Changes to a nanobody directed at a DUF4440 domain-containing protein

Target, a DUF4440 domain-containing protein from Cytophagales: MKRLAFLLILQVFSFQTFAQNREKDKAEILAVLTDFFETFTHPNMKYFDRNCSPDFQLLEVGEVWERKEIQAYVDRMTAKPLTFERTNQFDFIKVKFYKNMAWVSYYNTATIRSLQDNSIKKREWLESIILEKVKGRWVLQQMHSSFKK

Starting nanobody, numbered sequentially along the chain: EVQLLESGGGLVQAGDSLRLSCAASGRIFSEYAMGWFRQAPGKEREFVAAISGRSGYRYYADSVKGRFTISRDNAKNTVYLQMNSLKPEDTAIYYCAAADFSLAMLIEGFDVYAYWGQGTQVTVSS

Modelled complex:
């Protein structure tokens, strides 16, 4: 095999491995995002604590939430039985990578069903997240959230 | 403990204005989200308006946007709802609510509010 052809074959294999790893990274990031939102759907700090850095910030329509605000929400929502069910769907707009960092823009749609009369409401956000891969795991560093409308 | 007392309700004609007040006792104010909800007979309690604690950002249900204005006076521990261009479908008991933290996301959910007033009746005749 000529040296040039060997180098081209190595480059093709490297591109395939790189592209496959980035598809895995994208899937893992979606899983992290989905699991993080369980903090609000089935309120429990374990979902926040396993997905977020210690200095994580949620920048939300002029508010800054850190761990203590997330904890206050969880405490409120677990003081009595929930009156609704919530599910979230994430529609990625763009996923970008640089070294061990990623940033993602997406629409977040919450479907909220009342447990009393089964009525359904939808809420929509335009959001972005910044993540760092730490010891093989993607960890949320910041989320910015605004209403879609 | 926090107590909330609404006032300013009454019977009015369609097109009229009313201003609701909610006086808070205790130390809840400038960092807590405050909201107004309403409940018409036979219906579930619904979100009307809210104001976040830290940012002061104001939120409105689509049905009242452009007609109602929420504001707060931290020196008086009071939140207001100015209701203009009232319609018969605005007829309800109006409740003041306070969270025990500041929030923006989910500010429309009644489950996040820790304290509630007794309500004030607003009746809008055609």
């Amino acid at each position: 095999m000529k040296r040039l052809a060997f180098l081209l074959i190595l480059q093709v294999f490297s591109f395939q491995t790189f592209a496959q790893n980035r598809e895995k990274d994208k899937a893992e990031i979606l899983a992290v995002l989905t699991d993080f939102f369980e903090t609000f759907t089935h309120p429990n700090m374990k979902y926040f604590d396993r997905n977020c850095s210690p200095d994580f910030q949620l920048l939300e329509v002029g508010e800054v939430w850190e761990r203590k605000e997330i904890q206050a929400y969880v405490d409120r929502m677990t003081a009595k039985p929930l009156t609704f069910e919530r599910t979230n769907q994430f529609d990625f707009i763009k996923v970008k990578f640089y070294k061990n960092m990623a940033w993602v823009s997406y629409y977040n749609t919450a479907t909220i069903r009342s447990l009393q009369d089964n009525s359904i409401k939808k809420r929509e956000w335009l959001e972005s997240i910044i993540l760092e891969k730490v010891k093989g795991r993607w960890v949320l560093q910041q989320m910015h959230s605004s209403f879609k409308k | 403990e926090v107590q909330l007392l609404e006032s300013g309700g009454g019977l009015v004609q369609a097109g009229d204005s009313l201003r609701l007040s909610c006086a808070a006792s205790g130390r809840i104010f400038s960092e807590y989200a405050m909201g107004w909800f309403r409940q018409a007979p036979g219906k579930e309690r619904e979100f009307v308006a809210a104001i976040s604690g830290r940012s002061g950002y104001r939120y409105y249900a689509d049905s009242v946007k452009g007609r109602f204005t929420i504001s707060r006076d931290n020196a008086k521990n009071t939140v207001y709802l100015q209701m203009n261009s009232l319609k018969p479908e605005d007829t309800a008991i109006y409740y003041c609510a306070a969270a025990d933290f500041s929030l923006a996301m989910l500010i429309e959910g009644f489950d996040v509010y820790a304290y509630w007033g007794q309500g004030t009746q607003v009746t809008v005749s055609s």

All structures and binding effects were predicted by computer, and none was measured.

Trial 1. With Y59I installed in CDR2, the binder was predicted to be about as good as before. Binder Tyr59 had rested against target Phe147, whereas isoleucine found no lasting partner. That aromatic contact apparently mattered little, and the starting design remained the parent sequence.

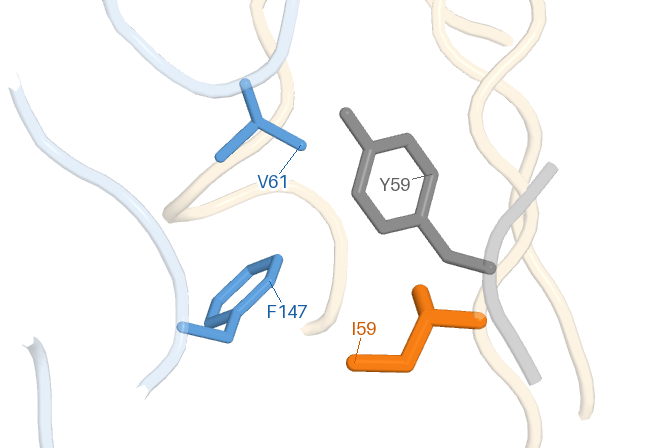
Y59I near target Val61 and Phe147, with the old side chain in gray, the new one in orange and target residues in blue. Each close-up shows one of several predicted models, with close polar atoms joined by dashes; some don't hold up in repeat predictions, and the text doesn't count them.

Trial 2. Calculations indicated that A104S and E108D, made together in CDR3, favored complex formation. Binder Ala104 had lain against target Glu60 and Glu63. Serine instead hydrogen-bonded to the backbone of target Val61 and, through its own backbone, to Glu60. The shorter Asp108 preserved the salt bridge to target Arg123. The added hydrogen bonding may have helped, but neither change was tested alone. Both entered the parent sequence.

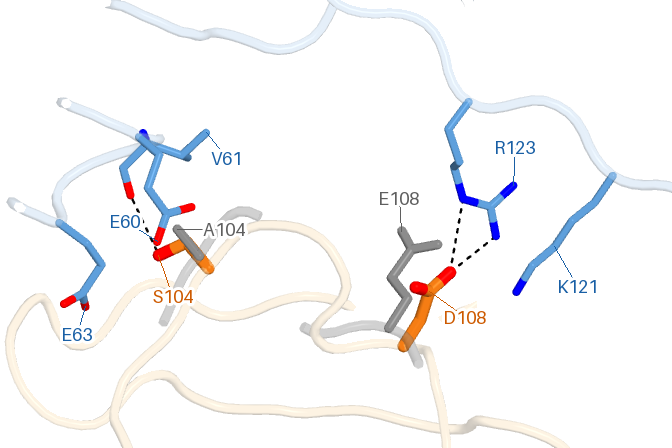
A104S and E108D with target Glu60, Val61, Glu63, Lys121 and Arg123.

Trial 3. It seemed that S55E, in CDR2, left predicted affinity far lower. Binder Ser55 had fitted against target Gly62 and Glu63, hydrogen-bonding to the latter through both side chain and backbone. The variant could not be placed reliably on the target. A longer, negative side chain beside Glu63 probably brought crowding and repulsion, and the change was dropped.

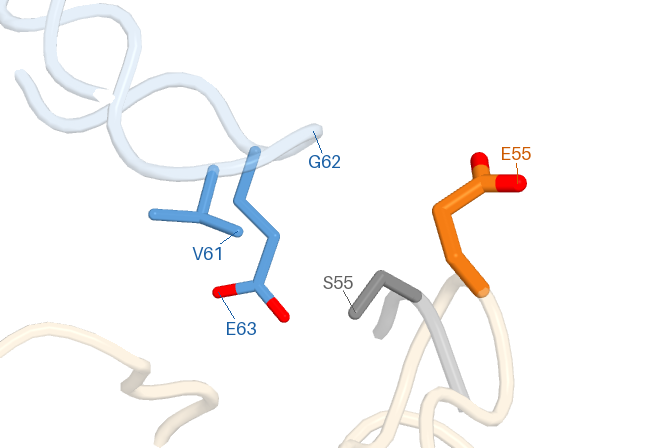
S55E with target Val61, Gly62 and Glu63.

Trial 4. V112L, in CDR3, was a predicted loss for binding. Binder Val112 had touched Met77 on a target helix, and leucine reached Tyr73 as well. Elsewhere, binder Ser104 lost its hold on target Val61. The extra bulk may have shifted the loop, so more hydrophobic contact did not mean a better fit. Valine was retained.

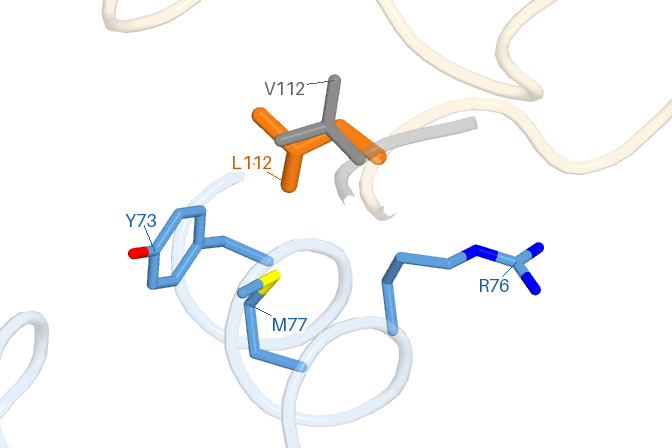
V112L with target Tyr73, Arg76 and Met77.

Trial 5. With L106D in CDR3, the modelled binder held the target more tightly. Binder Leu106 had leaned on target Tyr73 and Trp125. Aspartate hydrogen-bonded to Tyr73 and formed a salt bridge with target Arg86. Although aromatic, this patch also offered a hydroxyl and a positive charge, which a short carboxylate could use and leucine could not. The change joined the parent sequence.

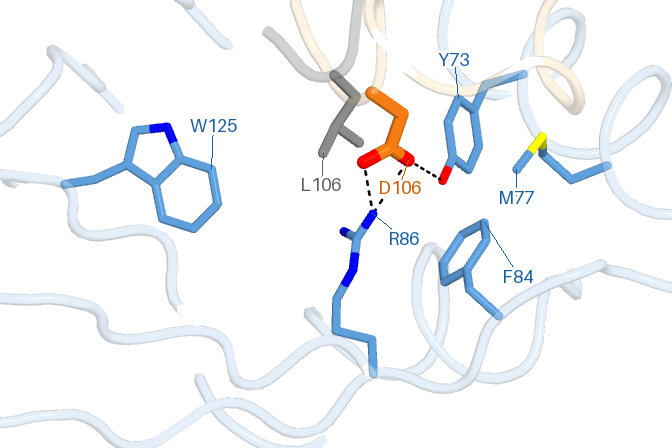
L106D with target Tyr73, Met77, Phe84, Arg86 and Trp125.

Trial 6. As for G109N, in CDR3, predicted binding was essentially unaffected. Binder Gly109 had no steady partner. Asparagine reached target Phe84, while binder Asp111 lost contact with target Leu82. The position apparently had room for a side chain but gained little from this one, so glycine stayed.

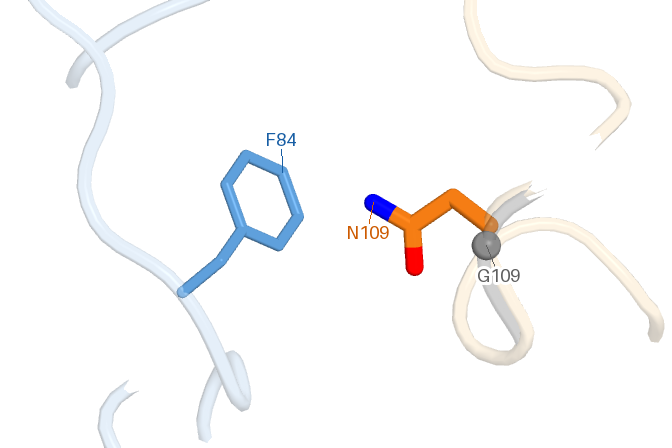
G109N beside target Phe84.

Trial 7. With S102A and S104G installed in CDR3, the binder was predicted to be inferior. Binder Ser102 had hydrogen-bonded to target Glu63 and, through its backbone, to Trp65, while Ser104 had bonded to the backbone of target Val61. Alanine and glycine only grazed this region. Losing the hydroxyls probably loosened the loop, and glycine may have added flexibility, but the two effects could not be separated. Both serines were kept.

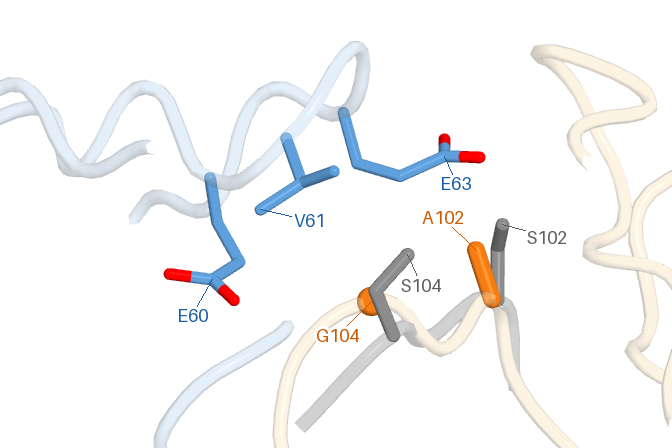
S102A and S104G with target Glu60, Val61 and Glu63.

Trial 8. Calculations indicated that D111Y, in CDR3, strongly disfavored complex formation. Binder Asp111 had nestled among target Met77, Leu82, Thr83 and Phe84, hydrogen-bonding to both the side chain and backbone of Thr83. No trustworthy binding arrangement emerged for the variant. A large ring presumably could not reproduce that compact polar fit, and the parent sequence stood.

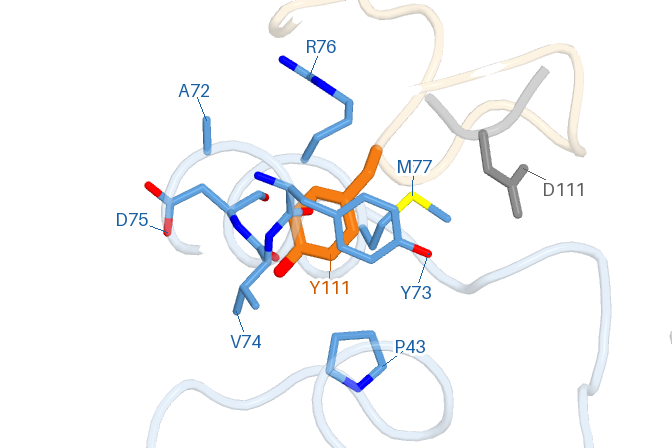
D111Y, laid onto the earlier design's pose, with target Pro43 and Ala72 through Met77.

Trial 9. It appeared that D111R, at the same position, left predicted affinity lower. Arginine gave up the bonds to target Thr83, lying instead along Met77, Lys80 and Leu82 and bonding to the backbone of Pro81. The salt bridge between binder Asp100 and target Arg76 also disappeared. The long, positive side chain evidently found partners that did not make up for those lost, and aspartate was retained.

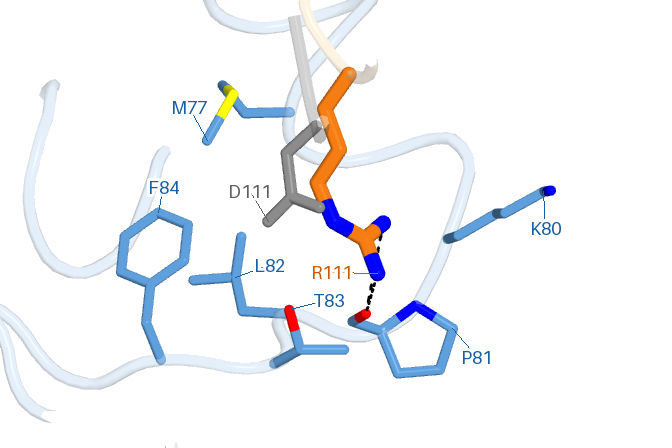
D111R with target Met77 and Lys80 through Phe84.

Trial 10. L103Q, in CDR3, was a large predicted loss for binding. Binder Leu103 had sat against target Trp65, whereas glutamine lay against Glu63 and bonded to the backbone of Val61. Binder Phe101 and Ser102 also lost their contacts with Trp65, and binder Arg54 lost its bond to the backbone of target Val64. One new hydrogen bond seemed poor compensation for loosening the loop around the tryptophan. The change was discarded.

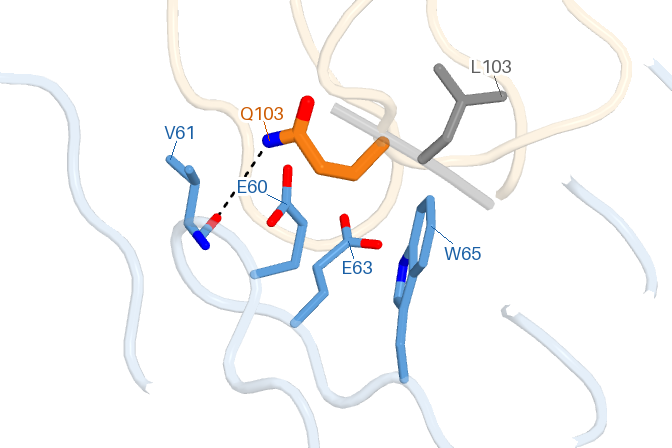
L103Q with target Glu60, Val61, Glu63 and Trp65.

Trial 11. With F101V and L103K together in CDR3, the modelled binder held the target more loosely. Binder Phe101 had spanned target Trp65, Ala72, Tyr73 and Arg76, but valine reached only Ala72. Lys103 still touched Trp65 and also lay against Glu60 and Glu63, without forming a salt bridge. Binder Ser102 again lost its backbone bond to Trp65. Removing the ring was a plausible cause, though lysine may have contributed. Neither change was kept.

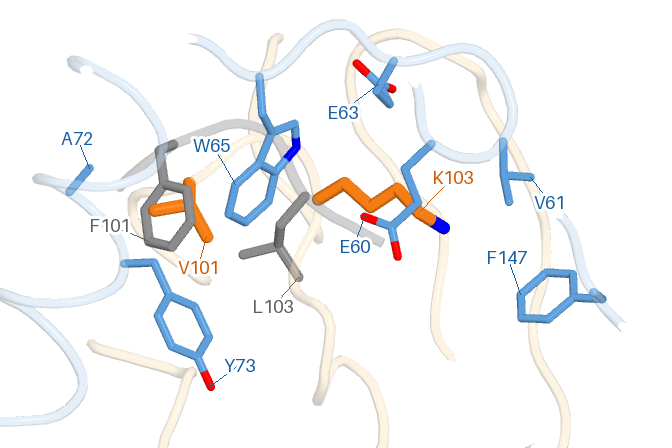
F101V and L103K with target Glu60, Val61, Glu63, Trp65, Ala72, Tyr73 and Phe147.

Trial 12. As for Y113L, near the end of CDR3, predicted binding suffered severely. Binder Tyr113 had only brushed target Arg76, yet the variant yielded no dependable model of the complex. The contacts did not explain this, although the tyrosine may have supported the loop's own shape. It stayed in the parent sequence.

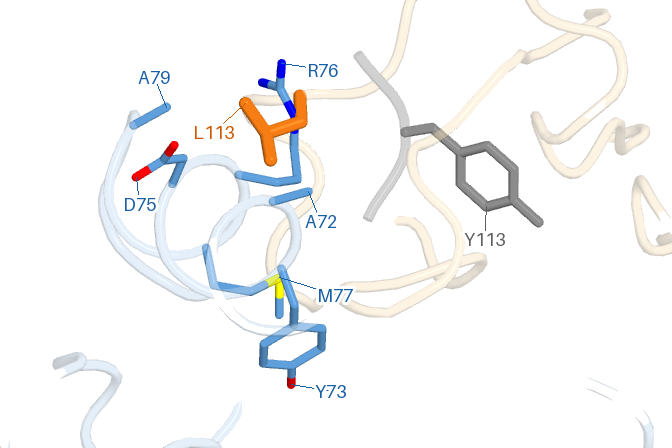
Y113L, laid onto the earlier design's pose, with target Ala72, Tyr73, Asp75, Arg76, Met77 and Ala79.

Trial 13. With D106E installed in CDR3, the binder was predicted to be poorer. Like aspartate, glutamate bonded to target Tyr73 and paired with Arg86, and it also pressed against the tyrosine. Binder Asp111 lost contact with target Leu82. These small differences hardly accounted for the result, but the longer, more flexible side chain may have fitted less comfortably. Aspartate was kept.

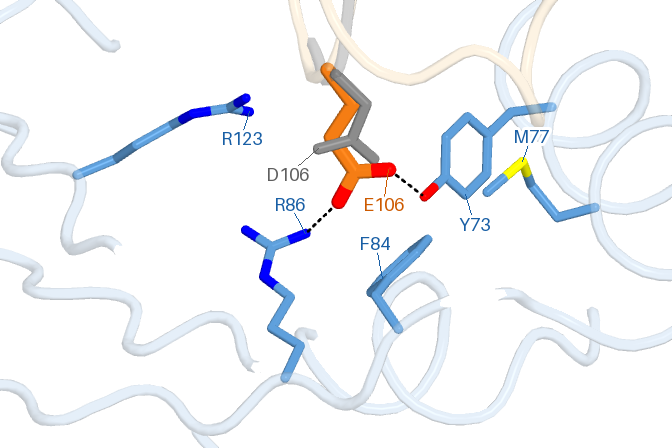
D106E with target Tyr73, Met77, Phe84, Arg86 and Arg123.

Trial 14. Calculations indicated that S55Y, in CDR2, disfavored complex formation. Tyrosine still touched target Gly62 but lost the hydrogen bonds that serine had made to Glu63. Neighboring binder Arg54 also lost its bond to the backbone of target Val64. Together with S55E, this suggested a need for a small hydrogen-bond donor, and serine remained.

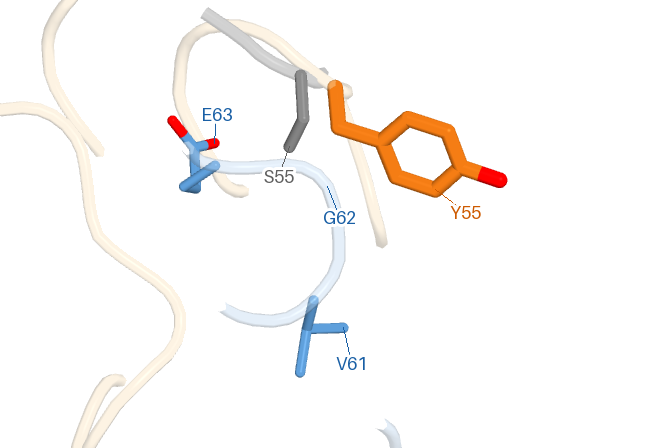
S55Y with target Val61, Gly62 and Glu63.

Trial 15. It seemed that V112A, in CDR3, left predicted affinity higher. Binder Val112 had rested on target Met77, whereas alanine only skimmed Met77 and Arg76. Elsewhere, binder Tyr57 met target Phe147 and binder Ser104 met target Glu63, while binder Leu103 lost its contact with target Trp65. Since leucine had done worse and alanine better, less bulk here probably let the loop settle more favorably. The change entered the parent sequence.

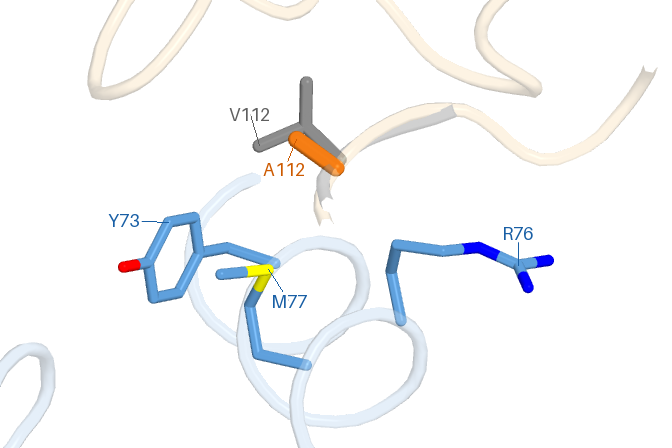
V112A with target Tyr73, Arg76 and Met77.

Trial 16. D111E, in CDR3, was a predicted loss for binding. Glutamate kept aspartate's contacts with target Met77 and Phe84 and its bond to the Thr83 side chain, but lost Leu82 and the bond to the Thr83 backbone. Binder Phe110 also came away from Thr83. Charge alone was apparently insufficient without the shorter reach, and the change was dropped.

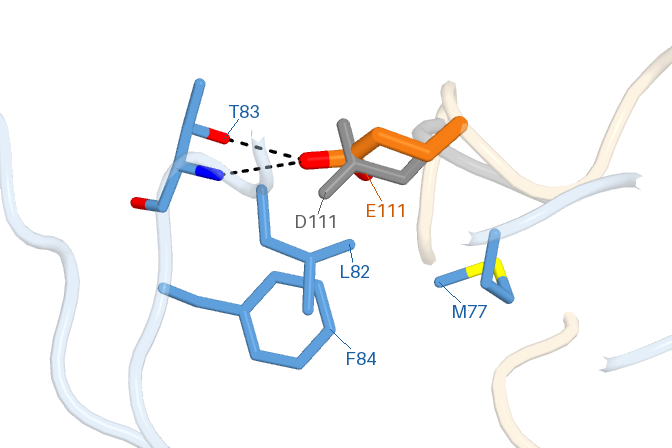
D111E with target Met77, Leu82, Thr83 and Phe84.

The best design carried A104S, L106D, E108D and V112A. It was predicted to bind far better than the starting nanobody, with moderate confidence in its modelled interface.

Final sequence: EVQLLESGGGLVQAGDSLRLSCAASGRIFSEYAMGWFRQAPGKEREFVAAISGRSGYRYYADSVKGRFTISRDNAKNTVYLQMNSLKPEDTAIYYCAAADFSLSMDIDGFDAYAYWGQGTQVTVSS

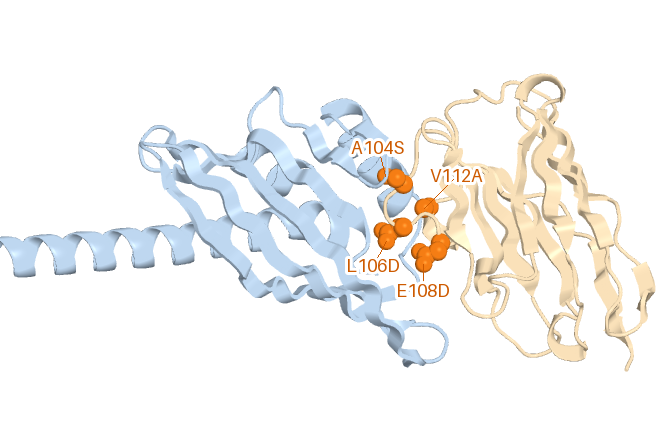
The whole final complex, with the target in pale blue, the binder in pale orange and side chains that differ from the start as orange spheres.

Overall, the predictions favored an interface carried mainly by CDR3, with support from CDR2. Along the target stretch from Glu60 to Trp65, they favored small hydrogen-bonding side chains, namely the binder serines at 55, 102 and 104, with binder Arg54 pairing with target Glu69 nearby. Around target Trp65 and Tyr73, they favored keeping the hydrophobic binder residues Phe101 and Leu103, although the leucine's direct contact did not persist in the final model.

The target's basic residues were met by short acidic side chains. Binder Asp106 paired with Arg86 and Arg123, Asp108 with Lys121 and Arg123, and the untested Asp100 with Arg76. Binder Asp111 held target Thr83 by hydrogen bonds and outperformed every replacement tried. Beside target Met77, the predictions favored a small residue at binder position 112, followed by the original Tyr113, while positions 59 and 109 tolerated the changes tried. They disfavored bulk or negative charge at 55, glutamine at 103, larger side chains at 111 and 112, and even the modest lengthening of aspartate to glutamate at 106 or 111.